Client: How does a small helical binder grip a surface where exposed aromatic rings sit among acidic side chains? The target is a cupin from Cyanophyceae, and the binder has 63 residues.

Target sequence: MHHNWLVTDDGQYRPFGHPHSLEPGQYYRLYRFLTDVEDILATFHDDISRIEAITPLVRKLLSSSYWLKTTALTPDPEKGWASRDLYQEHEFPLTLQMVTWLPGPEIAPKTYDTWGILALVSGQMRHELGGPSLGVDPPQPEPFTQDLILNPGDVIAFTHHTRHRRITLGETPTVALALYGAPHLRP

Starting binder: MTPEEEREARKRIRLAVWESLSDEERRRLERGGGDPASAPEALSTLEIYHERFDAAWERAKRA

Predicted structure:
Amino acid sequence: MHHNWLVTDDGQYRPFGHPHSLEPGQYYRLYRFLTDVEDILATFHDDISRIEAITPLVRKLLSSSYWLKTTALTPDPEKGWASRDLYQEHEFPLTLQMVTWLPGPEIAPKTYDTWGILALVSGQMRHELGGPSLGVDPPQPEPFTQDLILNPGDVIAFTHHTRHRRITLGETPTVALALYGAPHLRP
Amino acid sequence: MTPEEEREARKRIRLAVWESLSDEERRRLERGGGDPASAPEALSTLEIYHERFDAAWERAKRA
């Protein structure tokens, strides 16, 4: 079974969505995906509604485009990751990329100024979730008290300001399709 | 352009660029879904797509 997990800035994992995989007899072209996503962004303005509507399209894209799964990158060993933009049209408000992470702990936690969807293609990842930021200055680090193991076929989506980190497990790289709600983002 | 006009322009341009590809170029993008050996050709075809999109976008922005 493939899981969809939603993470919000309140520090919780929630399952979401139901598989509504309807498969017409044709490929789902990337240009159609981009158009459908923009239509959703024009209809819904909150992160959760956008994530819930877009995630089935991400799954449909991956099931229709096997070459996306085989375009694995060779990361620079010093950096530990590599990414390739699949489509980044002028004035396109999103980042769509394939990402490869080498095994090993990612020490720096991340907080994004936008929502995102990660769909695992290969490898295994531990996702760790921090508690909400306190309103003090300077903020004190919150411990990472919750985690999930993500396997190929799993999706994890997050709202903006979610504090989390990702750790590639095992000895093989993790490969994912990443969609972020802002242009020009890096993993 | 307004954000709505930009969105509509991107829709129009995506279709036009797709239709401008040769039959072989379209097959590389579609068939690559079933054959891993086709991935390098699919990637190079995506770059052609992006180049044509950018050119069409610049023309539309000036119009």
């Amino acid at each position: 079974m493939h899981h969809n997990w939603l993470v919000t800035d309140d520090g919780q994992y929630r399952p979401f969505g139901h598989p509504h995989s309807l498969e017409p007899g044709q490929y789902y072209r990337l240009y159609r995906f981009l158009t459908d996503v923009e239509d959703i962004l024009a209809t819904f303005h909150d992160d959760i509604s956008r994530i819930e509507a877009i995630t089935p399209l991400v799954r449909k894209l991956l099931s229709s485009s096997y070459w996306l799964k085989t375009t694995a990158l060779t990361p620079d060993p010093e950096k530990g990751w590599a990414s390739r933009d699949l489509y980044q049209e002028h004035e396109f408000p999103l980042t769509l990329q394939m990402v490869t992470w080498l095994p090993g702990p990612e020490i720096a936690p991340k907080t994004y100024d936008t929502w995102g969807i990660l769909a695992l293609v290969s490898g295994q990842m531990r996702h760790e979730l921090g508690g909400p930021s306190l309103g003090v200055d300077p903020p004190q680090p919150e411990p990472f008290t919750q985690d999930l193991i993500l396997n190929p076929g799993d999706v994890i989506a997050f709202t903006h300001h979610t504090r989390h980190r990702r750790i590639t497990l095992g000895e093989t790289p993790t490969v994912a399709l990443a969609l972020y709600g802002a242009p020009h983002l890096r993993p | 352009m307004t954000p709505e006009e930009e969105r509509e322009a991107r829709k129009r341009i995506r279709l036009a660029v797709w239709e401008s590809l040769s039959d072989e170029e379209r097959r590389r993008l579609e068939r690559g879904g079933g054959d891993p050996a086709s991935a390098p050709e699919a990637l190079s075809t995506l770059e052609i797509y992006h180049e044509r999109f950018d050119a069409a976008w610049e023309r539309a922005k000036r119009a």

Consultant: Rings generally want nonpolar cover, while carboxylates want water or polar partners. Here the binder's first helix faces the target's Tyr31, Glu38 and Asp39, its second helix and following loop reach Tyr27, Arg29 and Tyr66, and its third helix runs past Trp67 and Tyr87. The structures and outcomes are all computational predictions, not experimental measurements.

Client: Take E6N+E30Y. The binder's Glu6 lies against the target's like-charged Glu91, and its Glu30 touches the target's Tyr27 and forms a salt bridge with Arg29.

Consultant: This variant ranks level with the start, which remains the incumbent. Asn6 and Tyr30 keep touching Glu91 and Tyr27, respectively. Relieving a repulsion may offset losing a salt bridge, or neither may matter much.

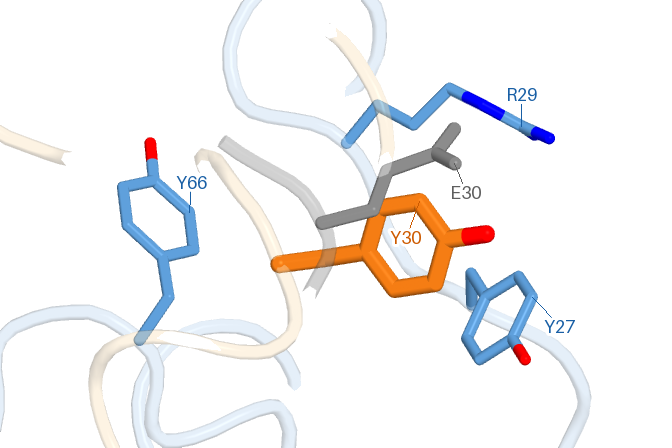
E30Y beside the target's Tyr27, Arg29 and Tyr66, with the old side chain gray, the new one orange and target residues blue. Dashes in these pictures mark polar contacts in a single prediction; the text follows the consensus of the predictions, so the two can differ.

Client: What about G33S+H50K? In the binder's loop, Gly33 makes a backbone hydrogen bond with the target's Tyr66; in the third helix, His50 rests on the target's Tyr87.

Consultant: The modelled interface improves, and both substitutions are carried forward. Ser33 only brushes the target, while Lys50 stays on Tyr87. The binder's Leu29 and Ala39 gain contact with the target's Trp67 and Thr70, respectively. The loop region may sit better, but neither substitution can be credited alone.

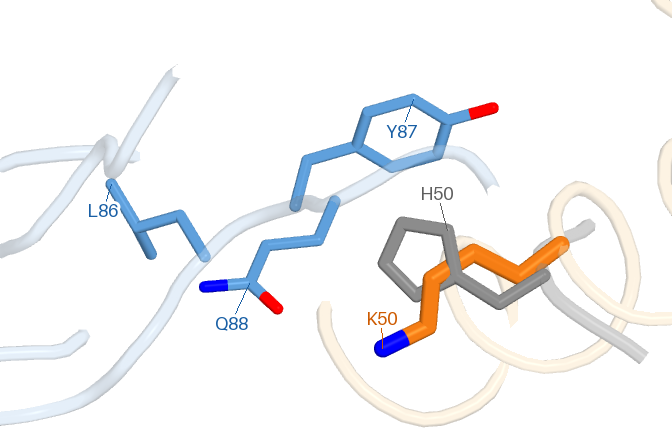
H50K with the target's Leu86, Tyr87 and Gln88.

Client: And L43N? Leu43, in the binder's third helix, leans on the target's Thr71 and Arg84.

Consultant: It ranks far worse than the incumbent. Asn43 merely grazes the target's Trp67 and Thr71. Leucine probably fills a nonpolar space that a small amide covers poorly.

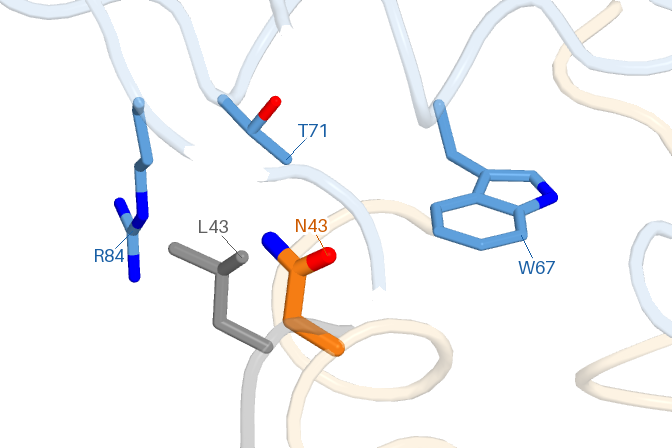
L43N among the target's Trp67, Thr71 and Arg84.

Client: L43P+K50N replaces that same leucine, along with the binder lysine on the target's Tyr87.

Consultant: The calculation strongly disfavors it. The binder moves, Pro43 has no lasting contact, and Asn50 hydrogen-bonds to the backbone of the target's Gln88. Proline removes leucine's bulk and tends to disrupt helices, a plausible cause, although Asn50 may contribute.

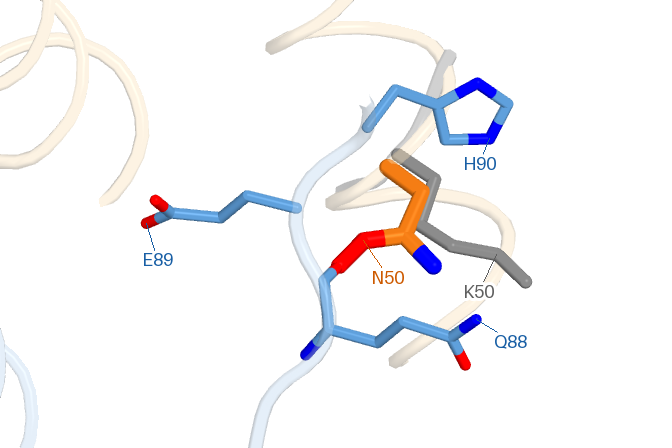
K50N near the target's Gln88, Glu89 and His90, with the old binder laid onto the new pose.

Client: How does R7L+F53E fare? Arg7, in the binder's first helix, touches the target's Glu38 and Ala42; Phe53, in the third, lies against the target's Glu89.

Consultant: It scores far below the incumbent. The model cannot place this binder reliably, so there are no new contacts to read. Removing a positive charge and adding a negative one beside target glutamates could both be costly.

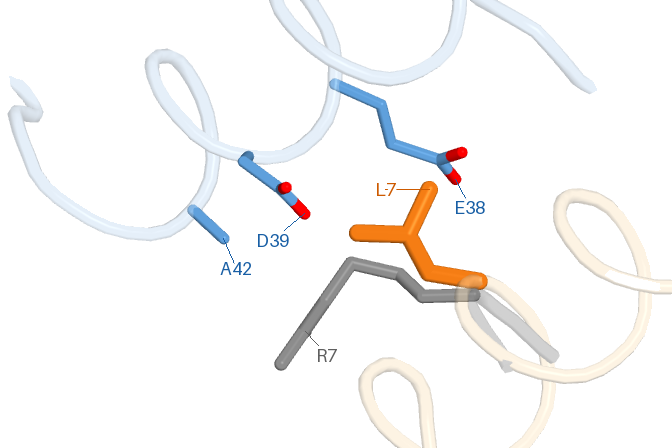
R7L near the target's Glu38, Asp39 and Ala42, with the variant laid onto the earlier design's pose.

Client: Consider L15Q+D35L. The binder's Leu15, in the first helix, contacts the target's Tyr31, and its loop residue Asp35 skims the target's Thr70.

Consultant: The variant is predicted to bind more weakly. Gln15 keeps the Tyr31 contact and adds a hydrogen bond, Leu35 finds no regular partner, and the binder's Leu29 loses the target's Trp67. Polar-for-nonpolar at the ring, or the reverse in the loop, could be responsible.

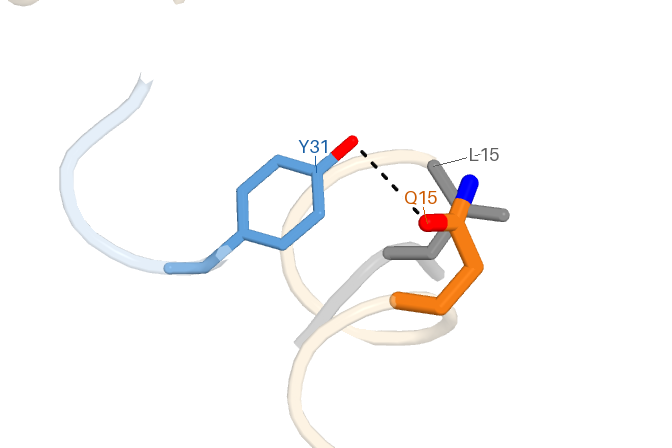
L15Q next to the target's Tyr31.

Client: What does E30D do? The incumbent's Glu30, in the second helix, lies against the target's Arg29 and pairs with its charge.

Consultant: It scores above the incumbent and replaces it. Asp30 keeps the salt bridge and touches the target's Tyr27. The binder's Leu43 gains the target's Trp67, and its Leu46 trades Trp67 for the target's Leu30, though its Lys11 loses a salt bridge to the target's Asp39. The shorter acid may let the helices settle more snugly.

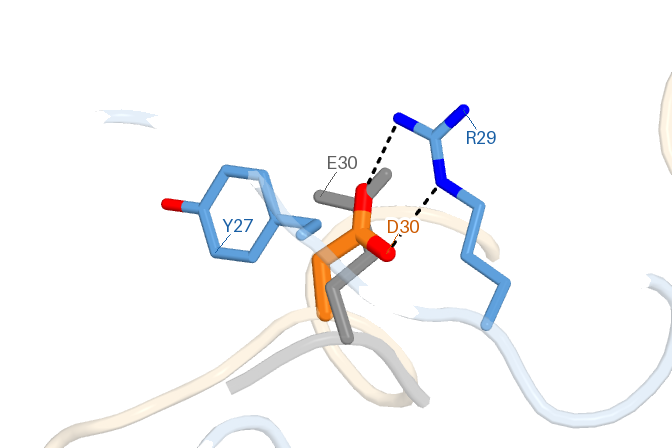
E30D with the target's Tyr27 and Arg29.

Client: Now W18H+S33G. Trp18, in the binder's first helix, covers the target's Arg29 and Tyr31, while Ser33 just reaches the target's Tyr66.

Consultant: The modelled interface deteriorates sharply. His18 touches the same residues and hydrogen-bonds to Arg29, while Gly33 makes only glancing contact. The broad indole may cover this patch better than an imidazole, but restoring glycine also reverses one substitution of an earlier favored pair, so the cause stays open.

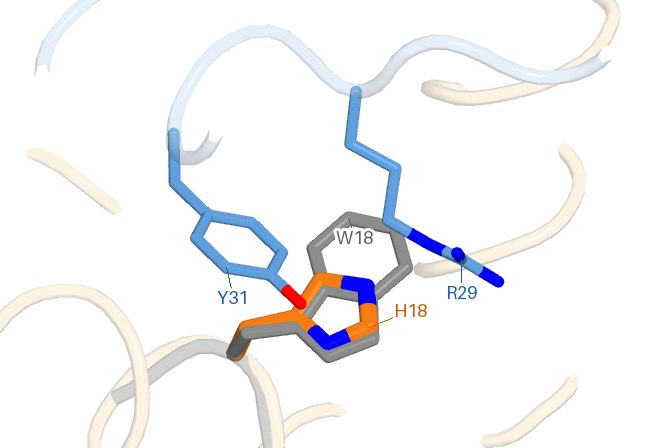
W18H against the target's Arg29 and Tyr31.

Client: And E6K? In the incumbent, Glu6 of the first helix has no consistent target partner.

Consultant: It ranks worse. Lys6 forms a salt bridge with the target's Glu91, but the binder's Arg10 loses its hydrogen bonds to the backbone of the target's His90 and Glu91, and its contact with Phe92. Arg10 pairs with the target's Glu38 instead. The lysine seems to displace a more valuable neighbor.

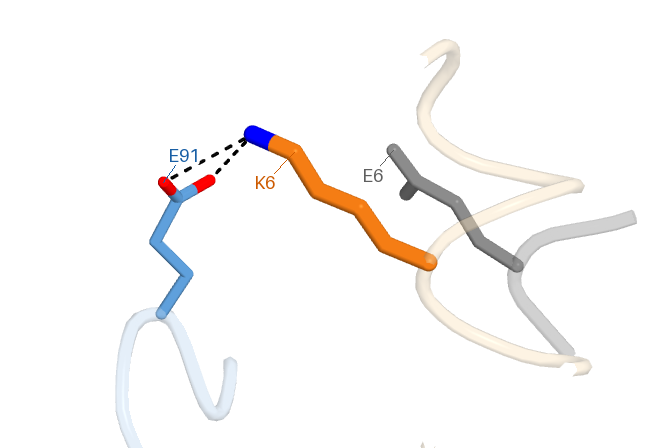
E6K beside the target's Glu91.

Client: What of G32N+E58M? The binder's loop residue Gly32 lightly touches the target's Ser64 and Tyr66, and Glu58, in the third helix, brushes the target's His90.

Consultant: The calculation favors it, making it the incumbent. Asn32 lies against the target's Ser64 and hydrogen-bonds to the backbone of Ser63 and Tyr66, while Met58 remains peripheral. The amide plausibly fastens the loop, though removing an acid near an acidic target loop may also help.

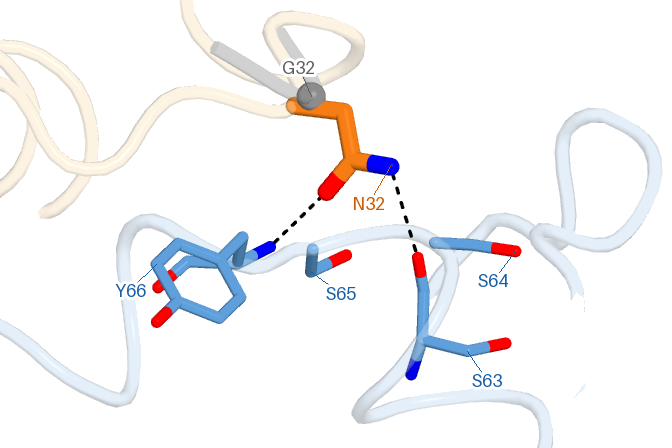
G32N alongside the target's Ser63, Ser64, Ser65 and Tyr66.

Client: A55V changes a third-helix alanine with no regular target contact.

Consultant: The ranking is essentially unchanged, so alanine stays. Val55 also makes no lasting contact, which probably explains the indifference.

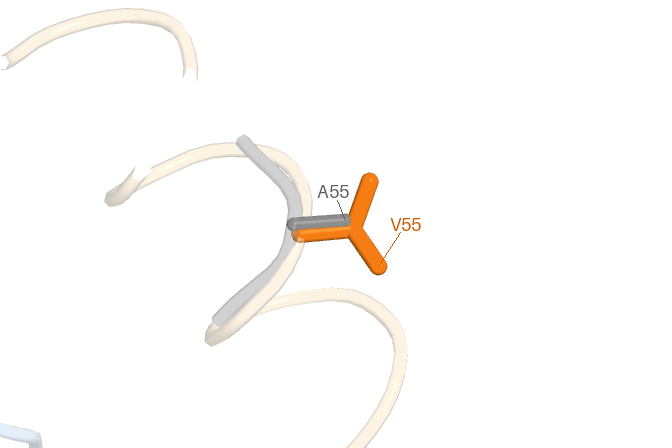
A55V, with no target residue close enough to be drawn.

Client: And K50R+M58Y? The binder's Lys50 touches the target's Tyr87 and Gln88, and Met58 grazes the target's His90.

Consultant: It scores about even with the incumbent and is not kept. Arg50 retains Tyr87 but not Gln88, and Tyr58 finds no partner. Either long basic side chain appears able to lie along the tyrosine ring.

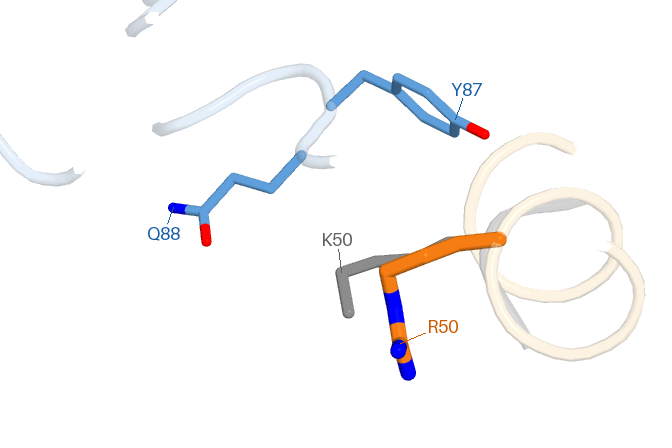
K50R with the target's Tyr87 and Gln88.

Client: How about G34V? This binder loop glycine skims the target's Tyr66 and Thr70.

Consultant: Predicted binding is about the same, and glycine stays. Val34 rests on Tyr66, but the binder's Asn32 loses its hydrogen bond to the target's Ser63. Gain and loss may cancel.

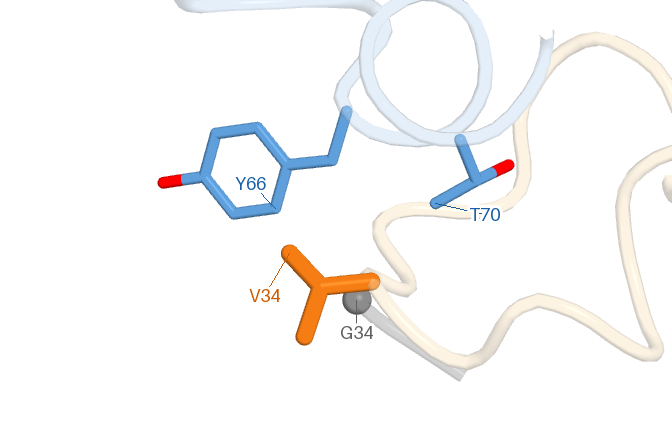
G34V near the target's Tyr66 and Thr70.

Client: What happens with L29K? Leu29, in the binder's second helix, only brushes the target's Trp67.

Consultant: The variant is predicted to bind much more weakly. Lys29 holds no target contact, while the binder's Asp30 loses the target's Tyr27 and its Asn32 loses the bond to the target's Ser63. Leucine's light contact hardly explains so large a drop; it may support the helix and loop that position those neighbors.

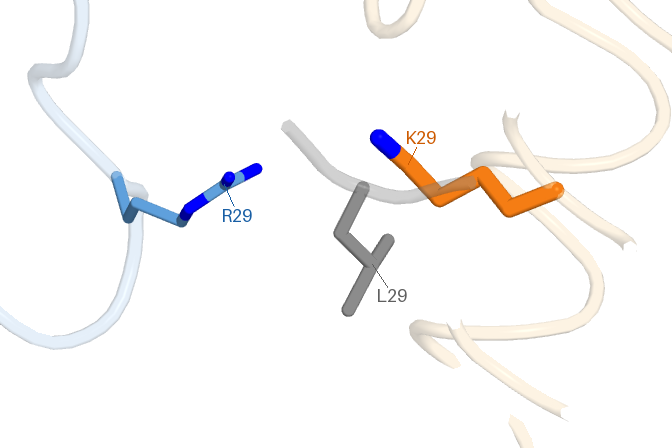
L29K near the target's Arg29, with the old binder laid onto the new pose.

Client: And R14F+M58K? Arg14, in the binder's first helix, touches the target's Tyr31 and Leu34, hydrogen-bonds to Thr35, and forms salt bridges with Glu38 and Glu89. Met58 sits at the edge of the target's His90.

Consultant: It ranks far worse, and the binder is repositioned. Phe14 touches the target's Tyr31, Leu34, Thr35 and Tyr87 but cannot replace arginine's polar bonds, and Lys58 has no partner. Losing that network is the likelier cause, although the pair is not separated.

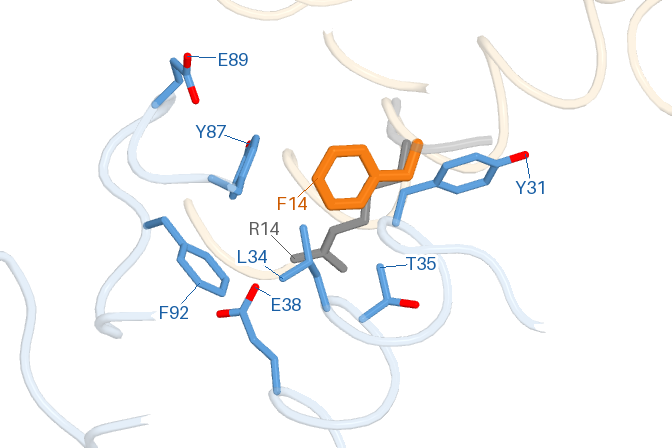
R14F among the target's Tyr31, Leu34, Thr35, Glu38, Tyr87, Glu89 and Phe92.

Client: Which design comes out best overall?

Consultant: The one carrying E30D+G32N+G33S+H50K+E58M. It ranks far above the start, with a confidently predicted interface.

Final binder: MTPEEEREARKRIRLAVWESLSDEERRRLDRNSGDPASAPEALSTLEIYKERFDAAWMRAKRA

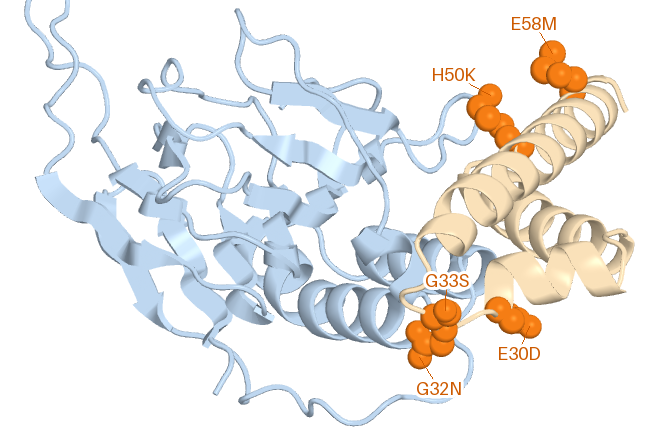
The whole final complex, target pale blue and binder pale orange, with side chains that differ from the start as orange spheres.

Client: So what does this target want from a binder?

Consultant: The predictions favor basic side chains on the first helix, with the binder's Arg14 spanning the target's Glu38 and Glu89, and its Arg10 holding Glu89 and the backbone of His90 and Glu91. They favor nonpolar bulk too: the binder's Leu43 by the target's Trp67 and Arg84, Leu29 in its second helix, and probably Leu15 and Trp18 over the target's Tyr31.

A short acid suits binder position 30, opposite the target's Arg29. From paired substitutions, and so less certainly, an amide suits position 32, facing exposed target backbone, and a long basic side chain suits position 50, along the target's Tyr87. Binder positions 55 and 58 appear to offer little direct grip.

The calculations argue against asparagine at position 43 and lysine at position 29, and probably against proline at 43 or stripping positive charge from beside the target's acids. They also caution against adding a salt bridge or hydrogen bond at the cost of existing contacts, as Lys6 appears to do to the binder's Arg10.